# Tuning a helical minibinder against a Sphingomonas DUF86 protein

The starting design is a 63-residue minibinder that rests its first two helices against a DUF86 domain-containing protein from Sphingomonas.

Target: MKSSDATDLDRCELILELIAHVERRLGSKSEAEFLNDKDEIDLTAFRLSAIGETSNKLSAALRERHPGIYAMRNIIAHDYSTLEAALVWRAATERLNHLKSVCATEIGRRSQ

Starting binder: SLTEDERQRNLVRRTLKKKREAGELKTKEDVKETLRNLKEFAIWLEFSEEVINWISDLIREQD

Predicted starting complex, target first:
Amino acid sequence: MKSSDATDLDRCELILELIAHVERRLGSKSEAEFLNDKDEIDLTAFRLSAIGETSNKLSAALRERHPGIYAMRNIIAHDYSTLEAALVWRAATERLNHLKSVCATEIGRRSQ
Amino acid sequence: SLTEDERQRNLVRRTLKKKREAGELKTKEDVKETLRNLKEFAIWLEFSEEVINWISDLIREQD
């Protein structure tokens, strides 16, 4: 296994851990509860930025296996602090599944 | 109540307002870059094609 593959796997594990934290925090909340909780909005925006930044560092080889995964990664990494909280909510609750699936696939690819 | 398209447009408008209040939209190029970034974000969030086309119209109208 090449060094870049090991680094990709570490990054996929971190991404999955960050997603799991977002899911645990928001899974018991309504959108209305989230929109009224500035600390949760800020924490979620921070975690989405970390997810985006970490996914931006994934290797070119991984990205070539999964075209389209990175359409928004730079915006995720840089712009969450000034997005409407409803957009943060939608990203966090509705749009992480593709990245989650990619990371799970890459981790599973190693175990074959 | 508002349609999903109207809600999506309002989220874009409010984000532009927040960025303007934060001092990020000083020039036409700042606005165009922000709108291009918002268009990519809207595509990722699977906003309706009508709303995405509307964002493209807004970019075009900055000239």
């Amino acid at each position: 296994m090449k060094s870049s593959d090991a680094t990709d796997l570490d990054r996929c594990e971190l991404i999955l851990e960050l997603i799991a934290h977002v899911e645990r925090r928001l899974g018991s909340k309504s959108e209305a509860e989230f929109l009224n909780d500035k600390d949760e909005i800020d924490l979620t925006a921070f975690r989405l930025s970390a997810i985006g930044e970490t996914s931006n560092k994934l290797s070119a080889a991984l990205r070539e296996r999964h075209p389209g995964i990175y359409a928004m990664r730079n915006i995720i990494a840089h712009d969450y602090s000034t997005l409407e909280a409803a957009l943060v909510w939608r990203a966090a609750t509705e749009r992480l599944n593709h990245l989650k699936s990619v990371c799970a696939t890459e981790i599973g690819r190693r175990s074959q | 109540s508002l349609t999903e398209d109207e809600r999506q447009r309002n989220l874009v408008r409010r984000t532009l307002k927040k960025k303007r209040e934060a001092g990020e939209l000083k020039t036409k190029e700042d606005v165009k870059e922000t709108l291009r970034n918002l268009k990519e974000f809207a595509i990722w969030l699977e906003f309706s094609e009508e709303v995405i086309n509307w964002i493209s119209d807004l970019i075009r109208e900055q000239d």

All structures here are predictions, and every effect on binding is computed from them rather than measured.

On binder helix 1, L11, T15 and K18 line the target stretch from T82 to L87, while R14 forms a salt bridge with target E84. On helix 2, F41 meets target Y80, L83 and L87, and W44 lies against M72, A91 and R95. Binder L45 and the loop residues E46 and F47 gather around target R90 and R95.

Each mutant is made from the current lead, the best binder so far, and compared with it.

## 1. R14T+L45F+E46S

What if two charged residues become small and polar while L45 turns aromatic? Predicted binding is weaker. Binder R14 and E46 form salt bridges with target E84 and R95, which threonine and serine cannot do. That loss may matter, but the mutant has no reliable placement, and L45F could also contribute.

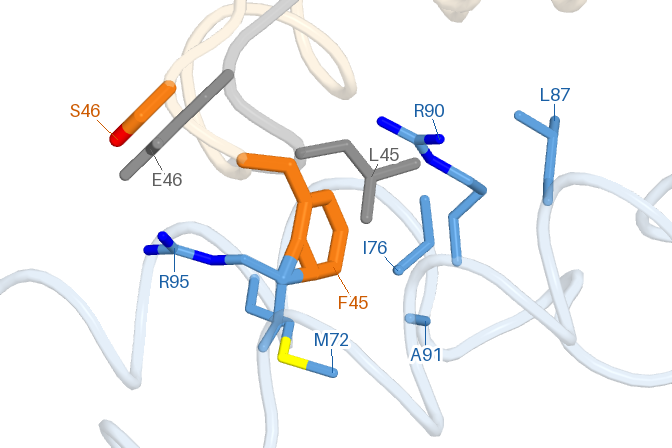
L45F and E46S near target L87, R90 and R95, with old side chains gray, new ones orange and target residues blue. Throughout, dashed lines are the polar contacts of just the one model drawn; the text goes by what most predictions agree on, which may be fewer bonds.

## 2. F41Y+F47A

How does the binder respond when one phenylalanine gains a hydroxyl and another loses its ring? Predicted binding is reduced. Both originally touch target L87. The new arrangement is uncertain, but added polarity and lost bulk could each weaken this hydrophobic contact.

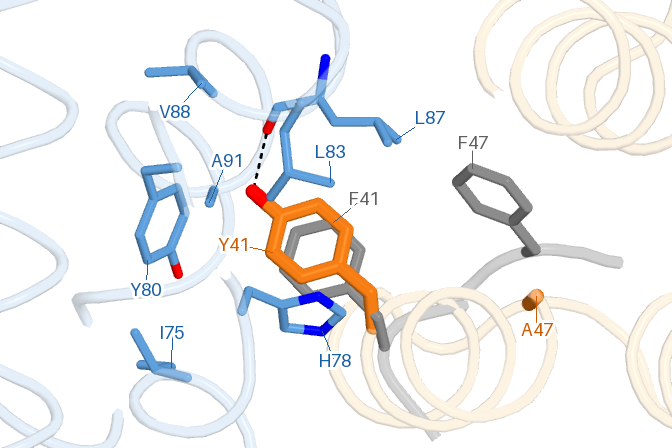
F41Y and F47A beside target Y80, L83 and L87.

## 3. Q8F

What does an aromatic ring at position 8 of helix 1 do? It is predicted to diminish binding. The glutamine only grazes target R90, and the mutant cannot be placed with confidence, so the contacts offer no explanation.

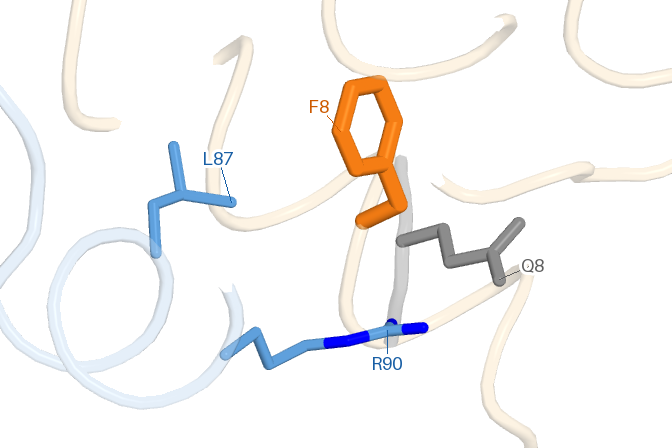
Q8F near target L87 and R90, with the mutant overlaid on the earlier pose.

## 4. T15F+K19M+E40V

What happens when three polar residues on helices 1 and 2 become hydrophobic? Predicted binding is much weaker. In the current lead, T15 hydrogen-bonds to the backbone of target E84 and K19 to target T82, while E40 has no consistent partner. The new side chains cannot make those bonds, a plausible cost, although no dependable pose confirms it.

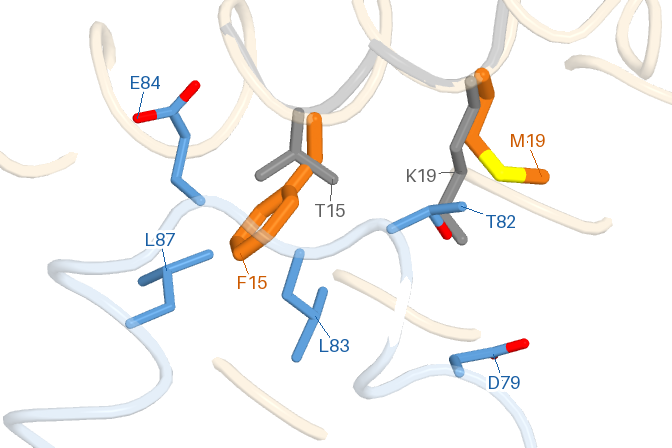
T15F and K19M overlaid on the earlier pose, near target T82, L83 and E84.

## 5. T15Y+W44I

What if helix 1 gains an aromatic residue and helix 2 gives one up? The pair reduces predicted binding. Isoleucine probably cannot span target M72, A91 and R95 as tryptophan does, and tyrosine may crowd target L83. The mutant's position is too uncertain to tell.

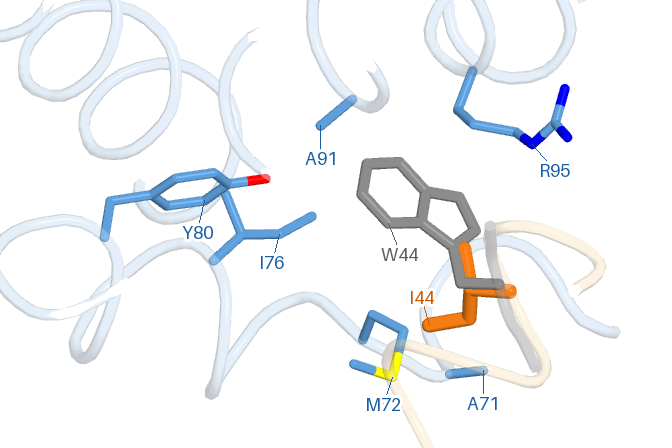
W44I overlaid on the earlier pose, near target M72, A91 and R95.

## 6. E4N+L45M

How do a neutral residue early in helix 1 and a more flexible one ending helix 2 fare? Predicted binding is weaker, with no trustworthy pose. Binder E4 only brushes target R90, whereas L45 nestles against R90 and R95. Leucine's branched shape may matter, but neither mutation is tested alone.

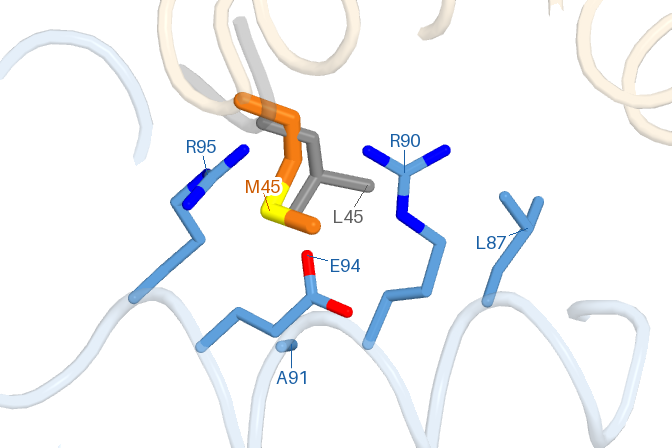
L45M overlaid on the earlier pose, beside target R90, A91 and R95.

## 7. R7H+R14K

What comes of replacing two arginines on helix 1? Predicted binding is improved, and this mutant becomes the current lead. Position 7 has no lasting target contact before or after. K14 still touches target E84 but lacks arginine's salt bridge, while binder E24 gains a hydrogen bond to target T82. The benefit may therefore be indirect, and it cannot be assigned to either mutation.

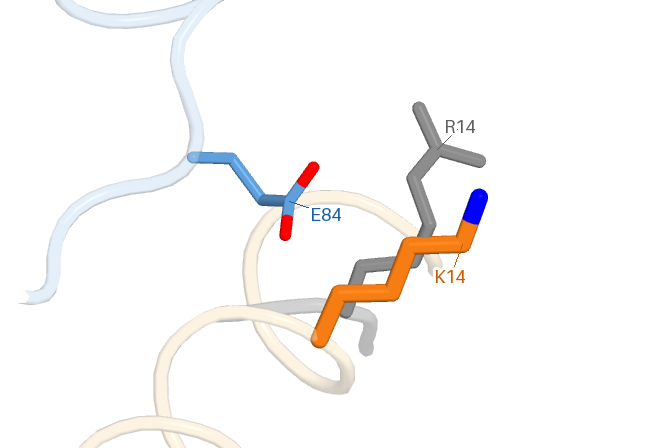
R14K beside target E84.

## 8. K14A

Does it matter if the new lysine shrinks to alanine? Predicted binding is essentially unchanged, and the current lead keeps K14. Alanine also touches target E84, suggesting that this pose needs neither length nor charge at position 14.

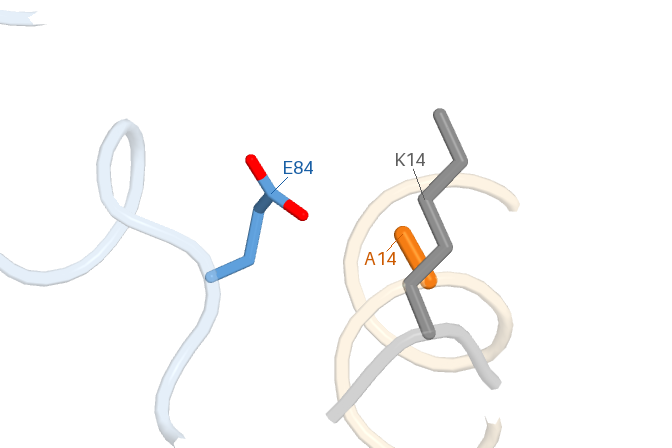
K14A next to target E84.

## 9. F41H

How does a smaller, polar ring serve at position 41 of helix 2? Predicted binding is reduced. In the current lead, F41 sits among target I75, Y80, L83, L87 and A91. Histidine's contacts cannot be read reliably, but it probably suits this largely nonpolar pocket less well.

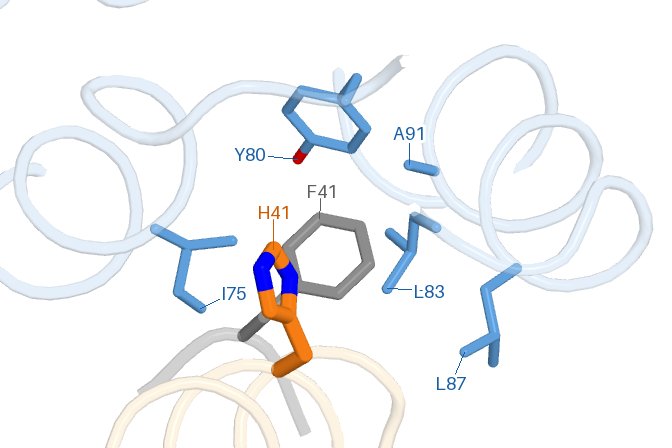
F41H among target I75, Y80, L83, L87 and A91.

## 10. Q8F+L11M

What if Q8F comes with a methionine one helical turn away? The combination is predicted to diminish binding. The binder shifts: position 11 trades target E84, A86 and L87 for L83, and F8 scarcely reaches L87. Binder K14 and T15 lose contacts, and K18 loses its salt bridge to target E84. A new hydrogen bond from the binder's L45 backbone to target R90 apparently does not compensate.

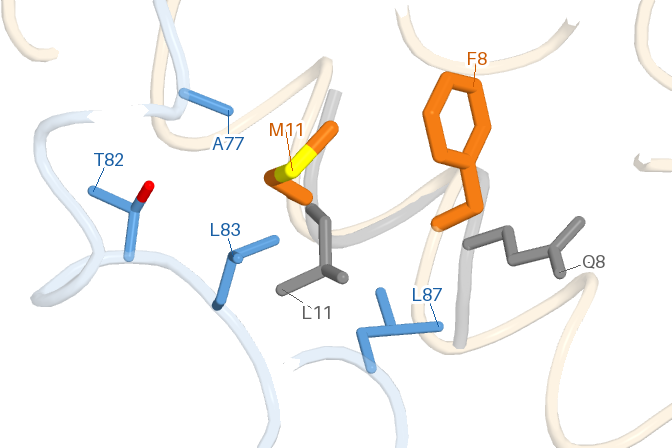
L11M and Q8F near target L83 and L87, with the old binder overlaid on the new pose.

## 11. Q8F+E46G+F47M

What if Q8F comes with two mutations in the loop after helix 2? Predicted binding is far stronger, and all three are carried forward. The binder shifts, and F8 settles against target L87, which M47 now only skims. Position 46 gives up its salt bridge to target R95 and hydrogen-bonds to R90 through its backbone. Binder E4 and H7 engage target R90 and E84 respectively, while K14, T15 and K18 lose earlier contacts.

Glycine's flexibility and the removal of the ring at 47 may let F8 take over at target L87. Since Q8F alone weakens predicted binding in the starting design, any benefit from it seems to depend on context.

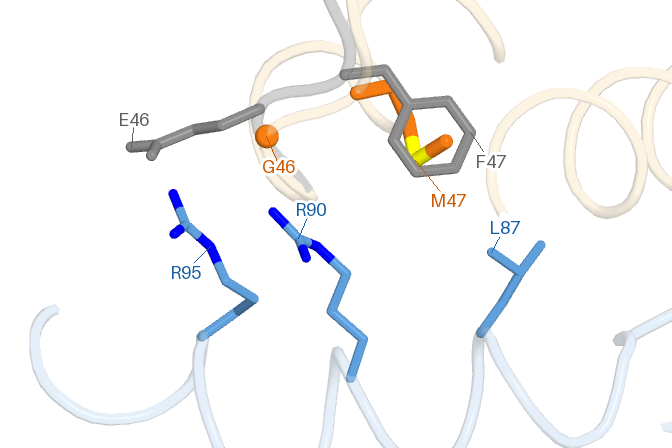
E46G and F47M near target L87, R90 and R95.

## 12. E4L

What follows when leucine replaces the glutamate early in helix 1? It is predicted to boost binding, and it joins the current lead. The salt bridge to target R90 disappears, but L4 touches A86 and L87 as well as R90. Covering this nonpolar patch seems to be worth more than the charge pair.

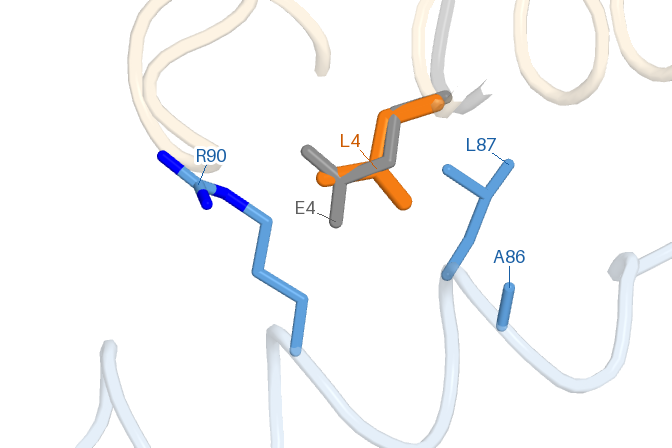
E4L against target A86, L87 and R90.

## 13. E40S+D57E

What is the effect of a shorter side chain on helix 2 and a longer one on helix 3? Predicted binding stays about the same, so neither is kept. Binder E40 touches target Y70 and hydrogen-bonds to N74, whereas S40 meets I75, perhaps an even trade. Position 57 has no regular target contact in either form.

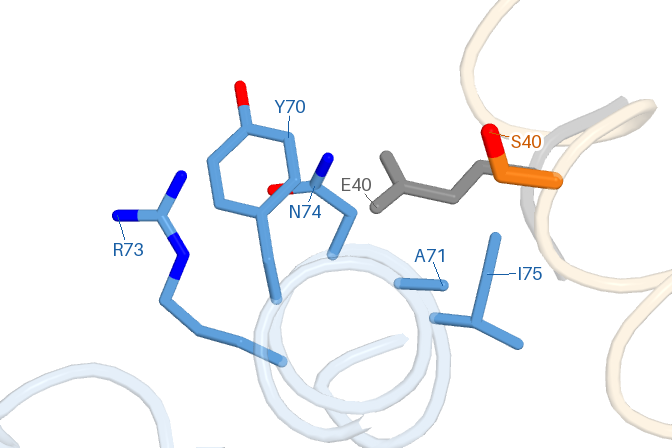
E40S near target Y70, N74 and I75.

## 14. L45F

How does phenylalanine at the end of helix 2 fare on its own? Predicted binding is sharply reduced. F45 keeps leucine's contacts with target L87, R90 and A91, including the backbone hydrogen bond. Elsewhere, however, binder L4, N37 and W44 lose touch with target A86, N74 and A91 respectively. The larger ring may wedge the surfaces apart.

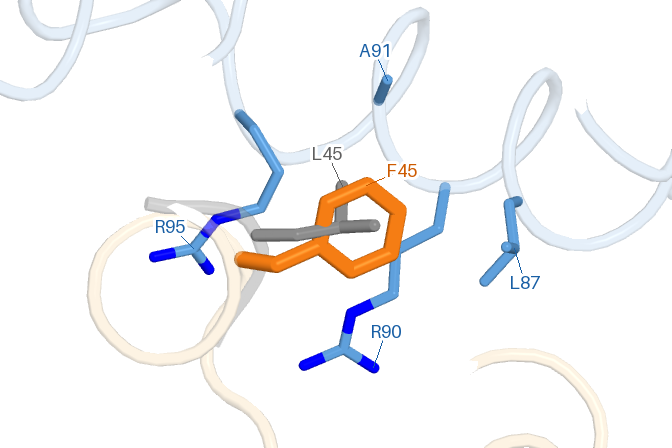
L45F beside target L87, R90, A91 and R95.

## 15. H7R

What happens when position 7 of helix 1 returns to arginine? Predicted binding is weaker. H7 hydrogen-bonds to target E84 and also lies against A86 and L87. Arginine forms a salt bridge with E84 but misses the other two, and binder N10 loses its contact with E84. The compact ring appears to fit this pose better.

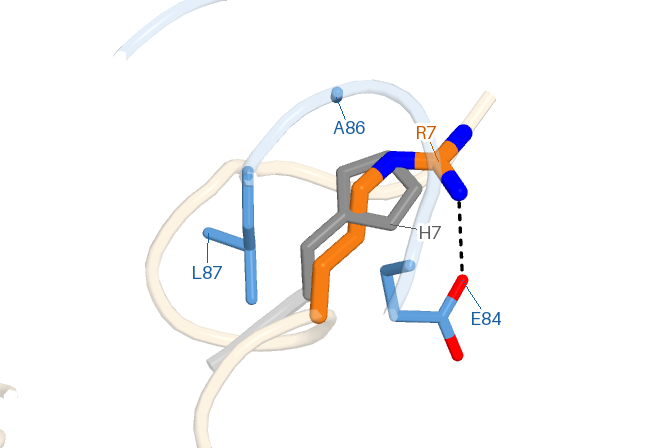
H7R near target E84, A86 and L87.

## 16. L4F+N10D+L11F

What do two phenylalanines and an aspartate bring to helix 1? They are predicted to diminish binding greatly. F4 retains leucine's partners, but D10 loses contact with target E84, possibly through charge repulsion. F11 keeps target L83 while exchanging T82 and L87 for H78. Binder H7 loses target A86 and L87, and K14 loses its salt bridge to E84, although W44 gains a hydrogen bond to the target's R95 backbone. No single mutation can be blamed.

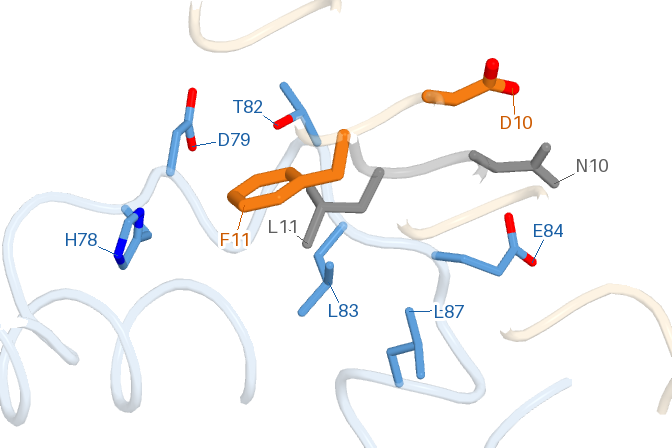
L11F and N10D near target H78, L83, E84 and L87.

## What this target wants from a binder

The best design is mutant 12, which carries E4L+R7H+Q8F+R14K+E46G+F47M. Its predicted binding is far stronger than the starting design's, and its interface is modelled with confidence.

Final binder: SLTLDEHFRNLVRKTLKKKREAGELKTKEDVKETLRNLKEFAIWLGMSEEVINWISDLIREQD

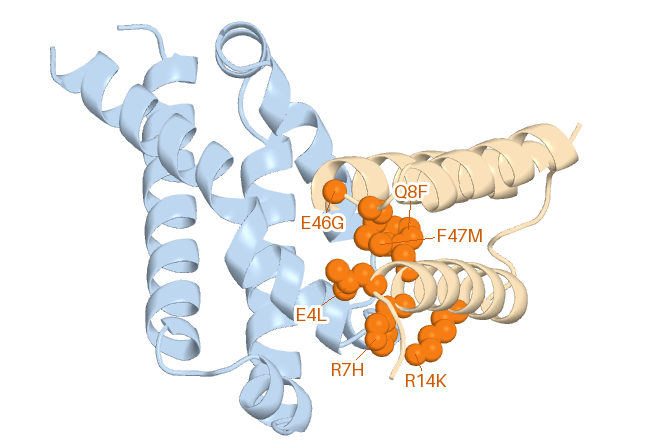
The final complex, with the target pale blue, the binder pale orange and side chains that differ from the start as orange spheres.

The predictions favor a close-fitting, mostly nonpolar surface around target L87, built from binder leucines at 4, 11 and 45 and, alongside the G46 and M47 loop, phenylalanine at 8. On helix 2 they favor large aromatic residues, with F41 against target I75 and L83, and W44 across M72, I75, A91 and R95.

Polar contacts border this core. Binder H7, N10 and K14 meet target E84, with histidine preferred to arginine at 7. Binder K18 pairs with target D79, and the backbones of L45 and G46 hydrogen-bond to target R90. Position 40 appears tolerant, as does 14 in the earlier pose.

The predictions argue against a polar ring at 41 and extra bulk at 45. Less certainly, because the evidence comes from combined mutations, they discourage shrinking W44, replacing L11, or placing an acid at 10. At both 4 and 7, they prefer a side chain that fits against target A86 and L87 to one that forms a salt bridge.